# Side-chain swaps in a nanobody against a hemerythrin domain

The target is a hemerythrin HHE cation binding region from Gammaproteobacteria.

Target sequence: MKVVQQMNFIRWSDQYSVNIKLIDDQHKHLIKLINKMHEIILVGGNQKKVELIIEKLFEYTNYHFKTEEKLLETYSYPNWQIHRKEHDDLLKQLLKLKVRLVKGSTTVSLEVFAFLNNWLVNHILASDKKYSSYLNSKGVF

Starting nanobody: QVQLVESGGGLVQAGGSLRLSCAASGFILGFGVLYWYRQAPGKEREWVAAIIIRYGITEYADSVKGRFTISRDNAKNTVYLQMNSLKPEDTAVYYCYVLRDREYWGQGTQVTVSA

Here is the predicted structure of the unmutated complex.
Amino acid sequence: MKVVQQMNFIRWSDQYSVNIKLIDDQHKHLIKLINKMHEIILVGGNQKKVELIIEKLFEYTNYHFKTEEKLLETYSYPNWQIHRKEHDDLLKQLLKLKVRLVKGSTTVSLEVFAFLNNWLVNHILASDKKYSSYLNSKGVF
Amino acid sequence: QVQLVESGGGLVQAGGSLRLSCAASGFILGFGVLYWYRQAPGKEREWVAAIIIRYGITEYADSVKGRFTISRDNAKNTVYLQMNSLKPEDTAVYYCYVLRDREYWGQGTQVTVSA
Repeated sequence: MKVVQQMNFIRWSDQYSVNIKLIDDQHKHLIKLINKMHEIILVGGNQKKVELIIEKLFEYTNYHFKTEEKLLETYSYPNWQIHRKEHDDLLKQLLKLKVRLVKGSTTVSLEVFAFLNNWLVNHILASDKKYSSYLNSKGVF
Repeated sequence: QVQLVESGGGLVQAGGSLRLSCAASGFILGFGVLYWYRQAPGKEREWVAAIIIRYGITEYADSVKGRFTISRDNAKNTVYLQMNSLKPEDTAVYYCYVLRDREYWGQGTQVTVSA
């Protein structure tokens, strides 16, 4: 039984909102990319298509993290360095998986998808929610 | 036009050091991963090292771990590979590589390590 077949597509709902339009828009785009990767894997997309969507998702994840970190630092969010550490740990794990992918492992695309799908949802619902009220109190919506 | 250009290769004795450069033009390396590969004569191209350029987060092949270090200079849109304690088995053409909309490879730079 394949892990990908057991995982639901991520559907945006208000529970994901951090009440900051810029960040919510970027989270929606991340979800769209993850769902696109899910589609490509389910239909048996060739390895090159999987590699390209992983690269697009990786690049957007980095861009999104830069946006969050700049915002948290600019408004002096007390735990911004802890939040950055969480991003660094994710990127380190993703790099290890991407290295295995370029070395020709045939199962790594499934591992990358499962990791990102679970990590993104948990990060948004736990870590990103923690900064919501703080930034709103600084006038950031 | 998008280009990757390696430089810094040469001849060095075992135990010596070299620093390779990979300069990008036509795009900003920024948010991507840059990979170093090498290919010895008669062998398949093998992965050596990788860096998430924006964050400086790195990974290395076991054969070079502890001897090679990636760094970057974002202002120059350039990534470096510092190679220390070189061994004859490090002799190869070294390539930098990125995957964006398609694969981009540099032309390669020769590293020769004599006994």

Residues are numbered sequentially along each chain, not by an antibody scheme. Structures and outcomes alike are computed rather than measured, with each variant judged by how a structure prediction model rates its interface.

The starting design sits against the target's helices. Its CDR1 places F31 against target N62, Y63 and K66, V33 against F58, L95 and K98, and Y35 against V102. In CDR2, I52, Y55 and I57 surround target L91, with Y55 also hydrogen-bonding to E69 and the backbone of K66. The nanobody's framework W47 rests on target V99 and K103. In CDR3, L99 lies against target E51, L52 and E55, while R100 and E103 form salt bridges with target E59 and K48, respectively.

Each variant swaps residues in the nanobody and is compared with the working design, the best one so far.

1. Y35→L + L99→V scores far below the starting design. Before the swaps, CDR1's Y35 covers target V102, and CDR3's L99 fits against target E51, L52 and E55. Both replacements are hydrophobic but smaller, so they may fall short of those surfaces. The model cannot place this variant reliably, and neither swap can be blamed alone.

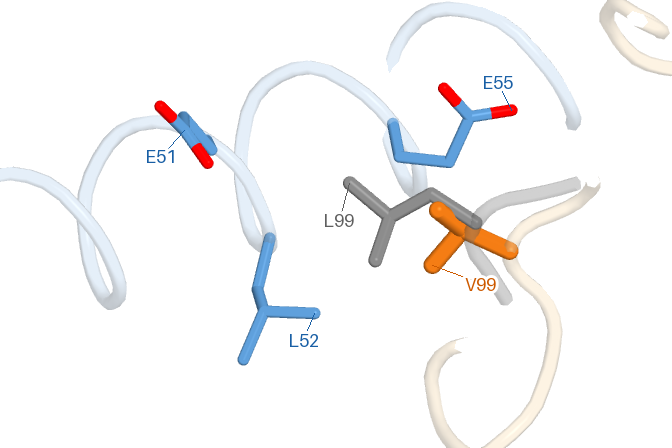
L99→V, laid onto the earlier pose beside target E51, L52 and E55, with the old side chain gray, the new one orange and target residues blue. These views use one predicted model apiece and draw its polar contacts as dashes; some don't hold up in repeat predictions, and the text doesn't count them.

2. G30→R + E103→D scores above the starting design and becomes the working design. In CDR3, the shorter aspartate keeps the salt bridge to target K48. In CDR1, G30 has no steady partner, and its arginine replacement lies near the like charge of target K66. The neighboring F31 also loses its contacts with target N62 and K66. These changes do not explain the gain, which belongs to the pair of swaps.

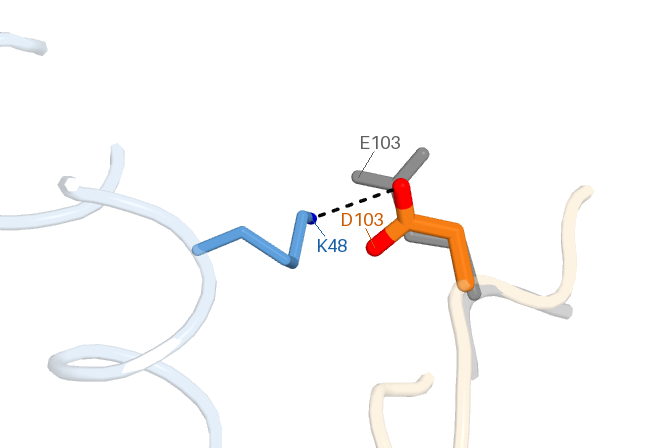
E103→D beside target K48.

3. With Y35→N, the variant falls far below the working design. At this stage the tyrosine hydrogen-bonds to target K98 and rests on V102. Asparagine is polar but much shorter, and no dependable pose emerges. The inference is that this particular design relies on the tyrosine's reach.

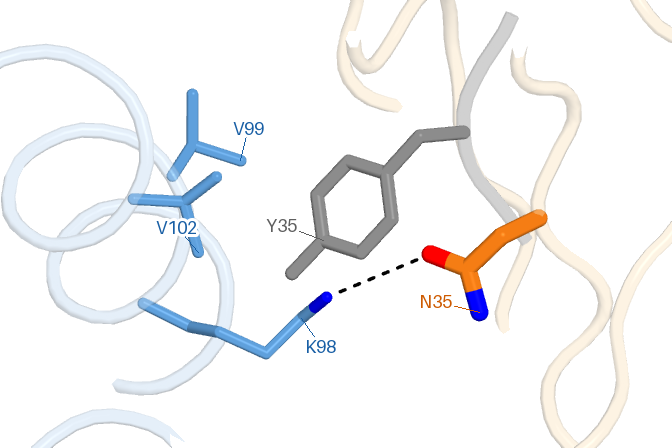
Y35→N with target K98, V99 and V102.

4. Y35→R + I52→T also lands far below the working design, with no reliable pose. Arginine gives up the tyrosine ring and could bring a positive charge near target K98. In CDR2, threonine puts a smaller, polar side chain where isoleucine nestles among target F58, L91 and L95. Either repulsion or poorer hydrophobic packing could account for the drop.

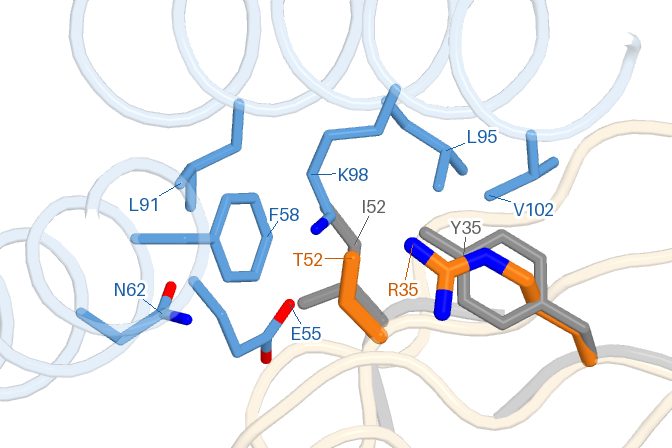
Y35→R + I52→T, laid onto the earlier pose near target F58, L91, L95, K98 and V102.

5. D103→N on its own scores far below the working design. Asparagine has nearly the shape of aspartate but lacks the charge needed for a salt bridge to target K48, and the model no longer settles on a pose. Since both glutamate and aspartate make that bridge, negative charge appears to matter more here than length.

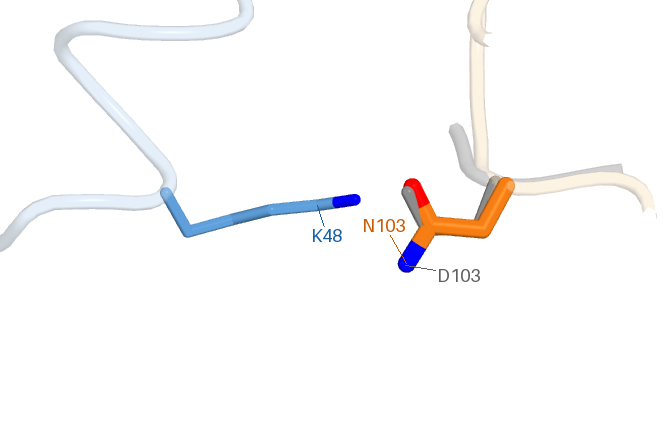
D103→N beside target K48.

6. The score for Y35→F + Y55→L is far below that of the working design. Phenylalanine keeps the ring at position 35 but lacks the hydroxyl that can bond to target K98. Leucine replaces the CDR2 ring lying against target N62 and L91. The resulting pose is too uncertain to read, and the two possible losses cannot be separated.

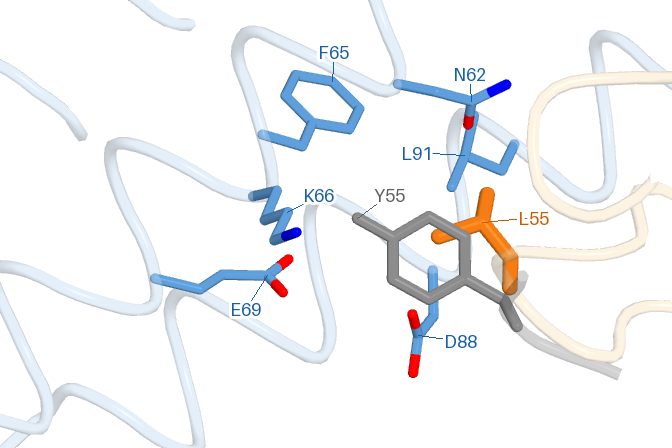
Y55→L, laid onto the earlier pose among target N62, K66, E69 and L91.

7. L29→E scores above the working design and is carried forward. Neither residue at this CDR1 position makes steady contact with the target, so direct contacts do not explain the gain. Glutamate might influence the loop's shape or offset nearby positive charge, but both ideas are conjecture.

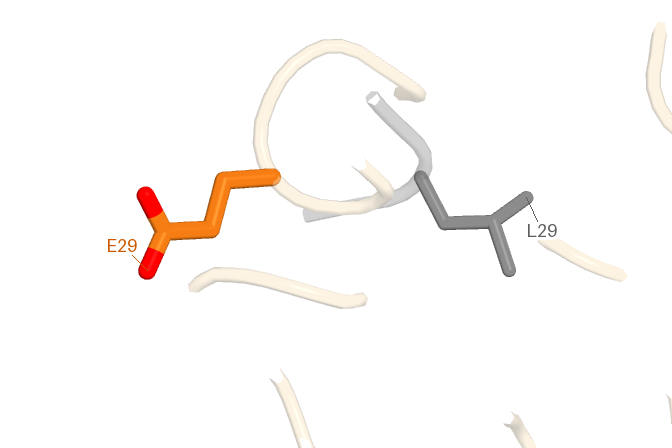
L29→E, with the old binder laid onto the new pose and no target residue close enough to draw.

8. Y35→N + Y55→R comes out above the working design, and both swaps are kept. In CDR2, Y55 lies against target N62, E69 and L91. Arginine retains the L91 contact and forms salt bridges with target E69 and D88, a plausible source of the gain. At position 35, the tyrosine by now only grazes target K98, as does the asparagine. That may be why a swap so costly in variant 3 is tolerated here: its effect depends on the rest of the design.

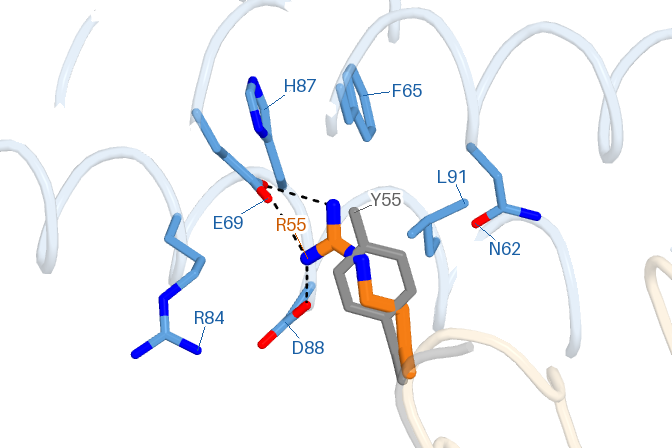
Y55→R among target N62, E69, D88 and L91.

9. R54→L + R55→Y lifts the score above the working design and takes its place. In CDR2, R54 touches target N62, whereas leucine lies against both N62 and K66, without bringing a positive charge toward that lysine. The restored Y55 gives up the two salt bridges but fits against target N62, K66, E69 and L91, hydrogen-bonding to E69 and the backbone of K66. Broader packing with well-placed hydrogen bonds seems to outweigh the charge pairs, although the swaps share the credit.

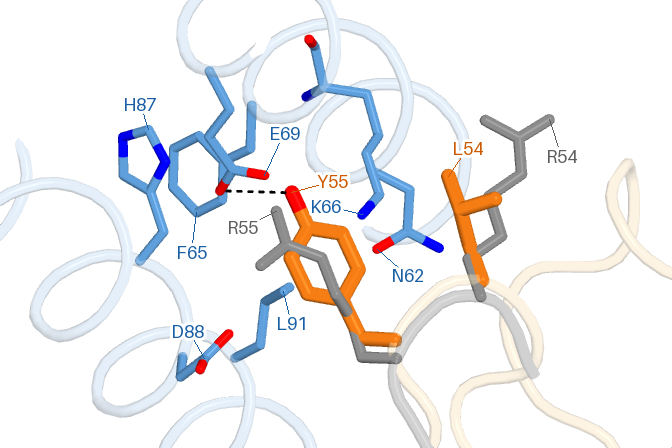
R54→L + R55→Y beside target N62, K66, E69, D88 and L91.

10. V33→N + Y55→T scores below the working design. In CDR1, asparagine gains hydrogen bonds to target E55 and K98 but loses valine's hydrophobic contacts with F58 and L95. Threonine at position 55 makes neither of tyrosine's hydrogen bonds and only brushes target N62, D88 and L91. The nanobody's I57 also loses touch with target L91. The new polar bonds apparently do not repay these losses.

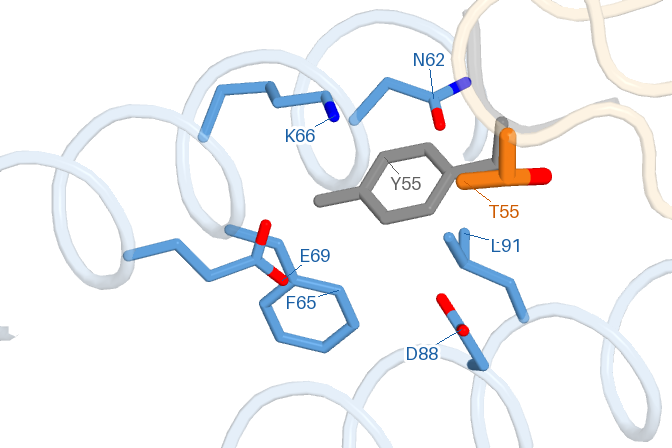
Y55→T near target N62, K66, E69, D88 and L91.

11. G32→Y + Y55→N drops far below the working design. CDR1's G32 lightly touches target E55, F58, E59 and N62, and the much larger tyrosine only skims E55. Asparagine at position 55, like threonine, loses the ring's packing and hydrogen bonds. Elsewhere the nanobody's F31 gains contact with target N62 and Y63, but its V33, L54 and E59 lose contact with target K98, N62 and K92, respectively. This suggests a shifted fit, to which either swap could contribute.

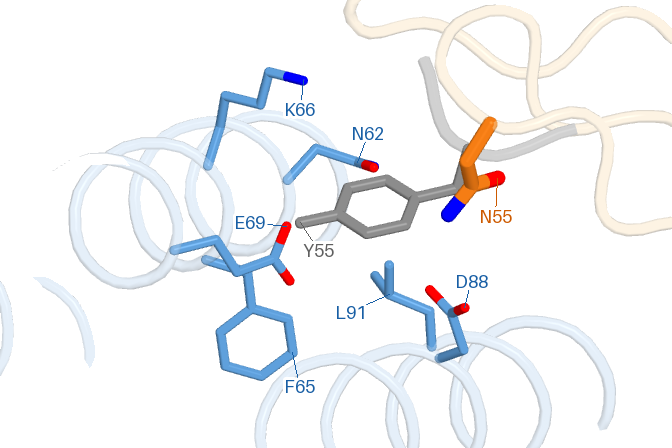
Y55→N near target N62, K66, E69, D88 and L91.

12. I57→V + E59→R yields a score far below the working design's, with no trustworthy pose. In CDR2, I57 lies against target D88, L91 and K92, and valine offers less surface. The nanobody's E59 rests on target K92, L95 and K96 and forms a salt bridge with K92. Reversing its charge between two lysines is a likely problem, though that swap is not tested alone.

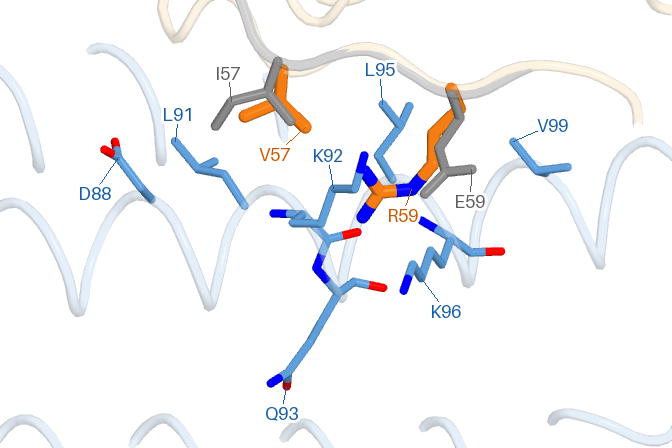
I57→V + E59→R, laid onto the earlier pose near target D88, L91, K92, L95 and K96.

13. Y55→I + I57→V likewise scores far below the working design. Isoleucine cannot make tyrosine's side-chain hydrogen bonds, and both swaps shrink CDR2 residues that cover target L91. The model finds no convincing placement. Hydrophobic character alone seems insufficient across this pair of positions.

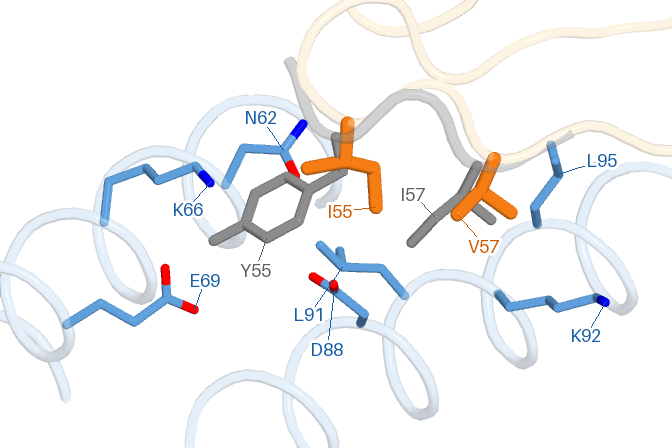
Y55→I + I57→V near target N62, K66, E69, L91 and K92.

14. L54→E puts the score below the working design's. Glutamate might seem a natural partner for target K66, but it only rests against the lysine, forms no salt bridge and loses leucine's contact with target N62. This position appears to benefit more from snug packing than from a nearby opposite charge.

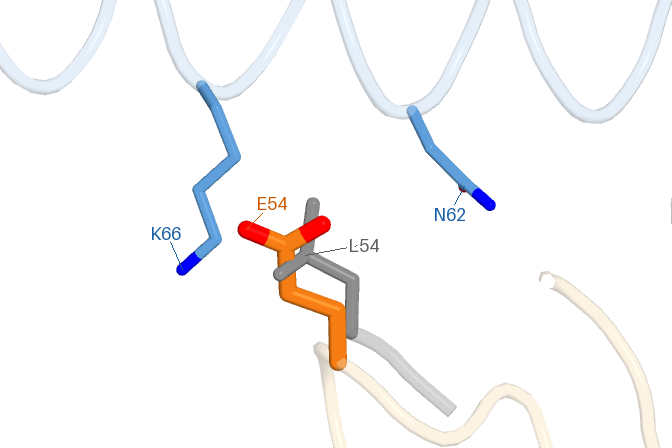
L54→E beside target N62 and K66.

15. I57→R scores far below the working design and leaves the pose unresolved. Isoleucine fits against target D88, L91 and K92. Arginine could in principle pair with D88, but it is long, flexible and of the same charge as K92. Because this swap is made alone, it suggests that the site suits a compact hydrophobic side chain better.

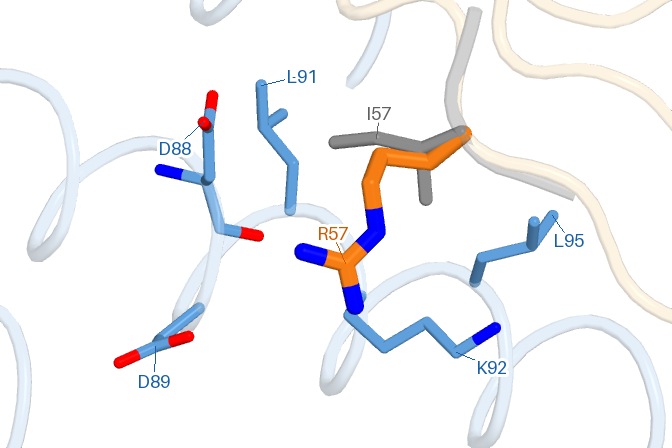
I57→R, laid onto the earlier pose near target D88, L91 and K92.

The best design overall is variant 9, which carries L29→E + G30→R + Y35→N + R54→L + E103→D, with Y55 restored. It scores far above the starting design, and its interface is predicted with confidence.

Final nanobody: QVQLVESGGGLVQAGGSLRLSCAASGFIERFGVLNWYRQAPGKEREWVAAIIILYGITEYADSVKGRFTISRDNAKNTVYLQMNSLKPEDTAVYYCYVLRDRDYWGQGTQVTVSA

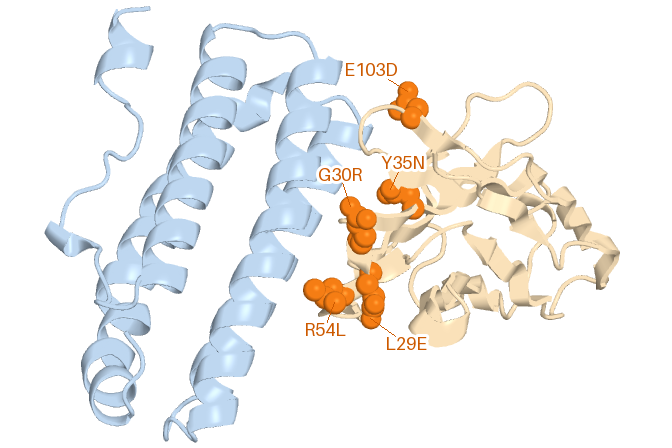
The whole final complex, with the target pale blue, the binder pale orange and side chains that differ from the start shown as orange spheres.

For this target, the predictions favor hydrophobic cover over its F58, L91 and L95, supplied by the nanobody's V33, I52 and I57. Next to that patch, they favor leucine at binder position 54 and tyrosine at 55, packing against target N62 and K66, with the tyrosine hydrogen-bonding to E69 and the K66 backbone. Arginine is a workable alternative at 55, while every variant with a smaller residue there scores lower, always alongside another swap.

Around this core, the predictions favor an acidic residue at binder position 103 for target K48 and, less directly, at 59 for target K92. The nanobody's W47 and L99 add packing, its R100 pairs with target E59, and its T58 backbone bonds to target K92, though none of these is varied alone. Glutamate at binder position 29 helps for reasons the contacts do not reveal, and what position 35 tolerates depends on the surrounding design.

The predictions argue against neutralizing binder position 103, placing arginine at 57 or glutamate at 54, and, more tentatively, reversing the charge at 59 or trading core packing for small polar side chains.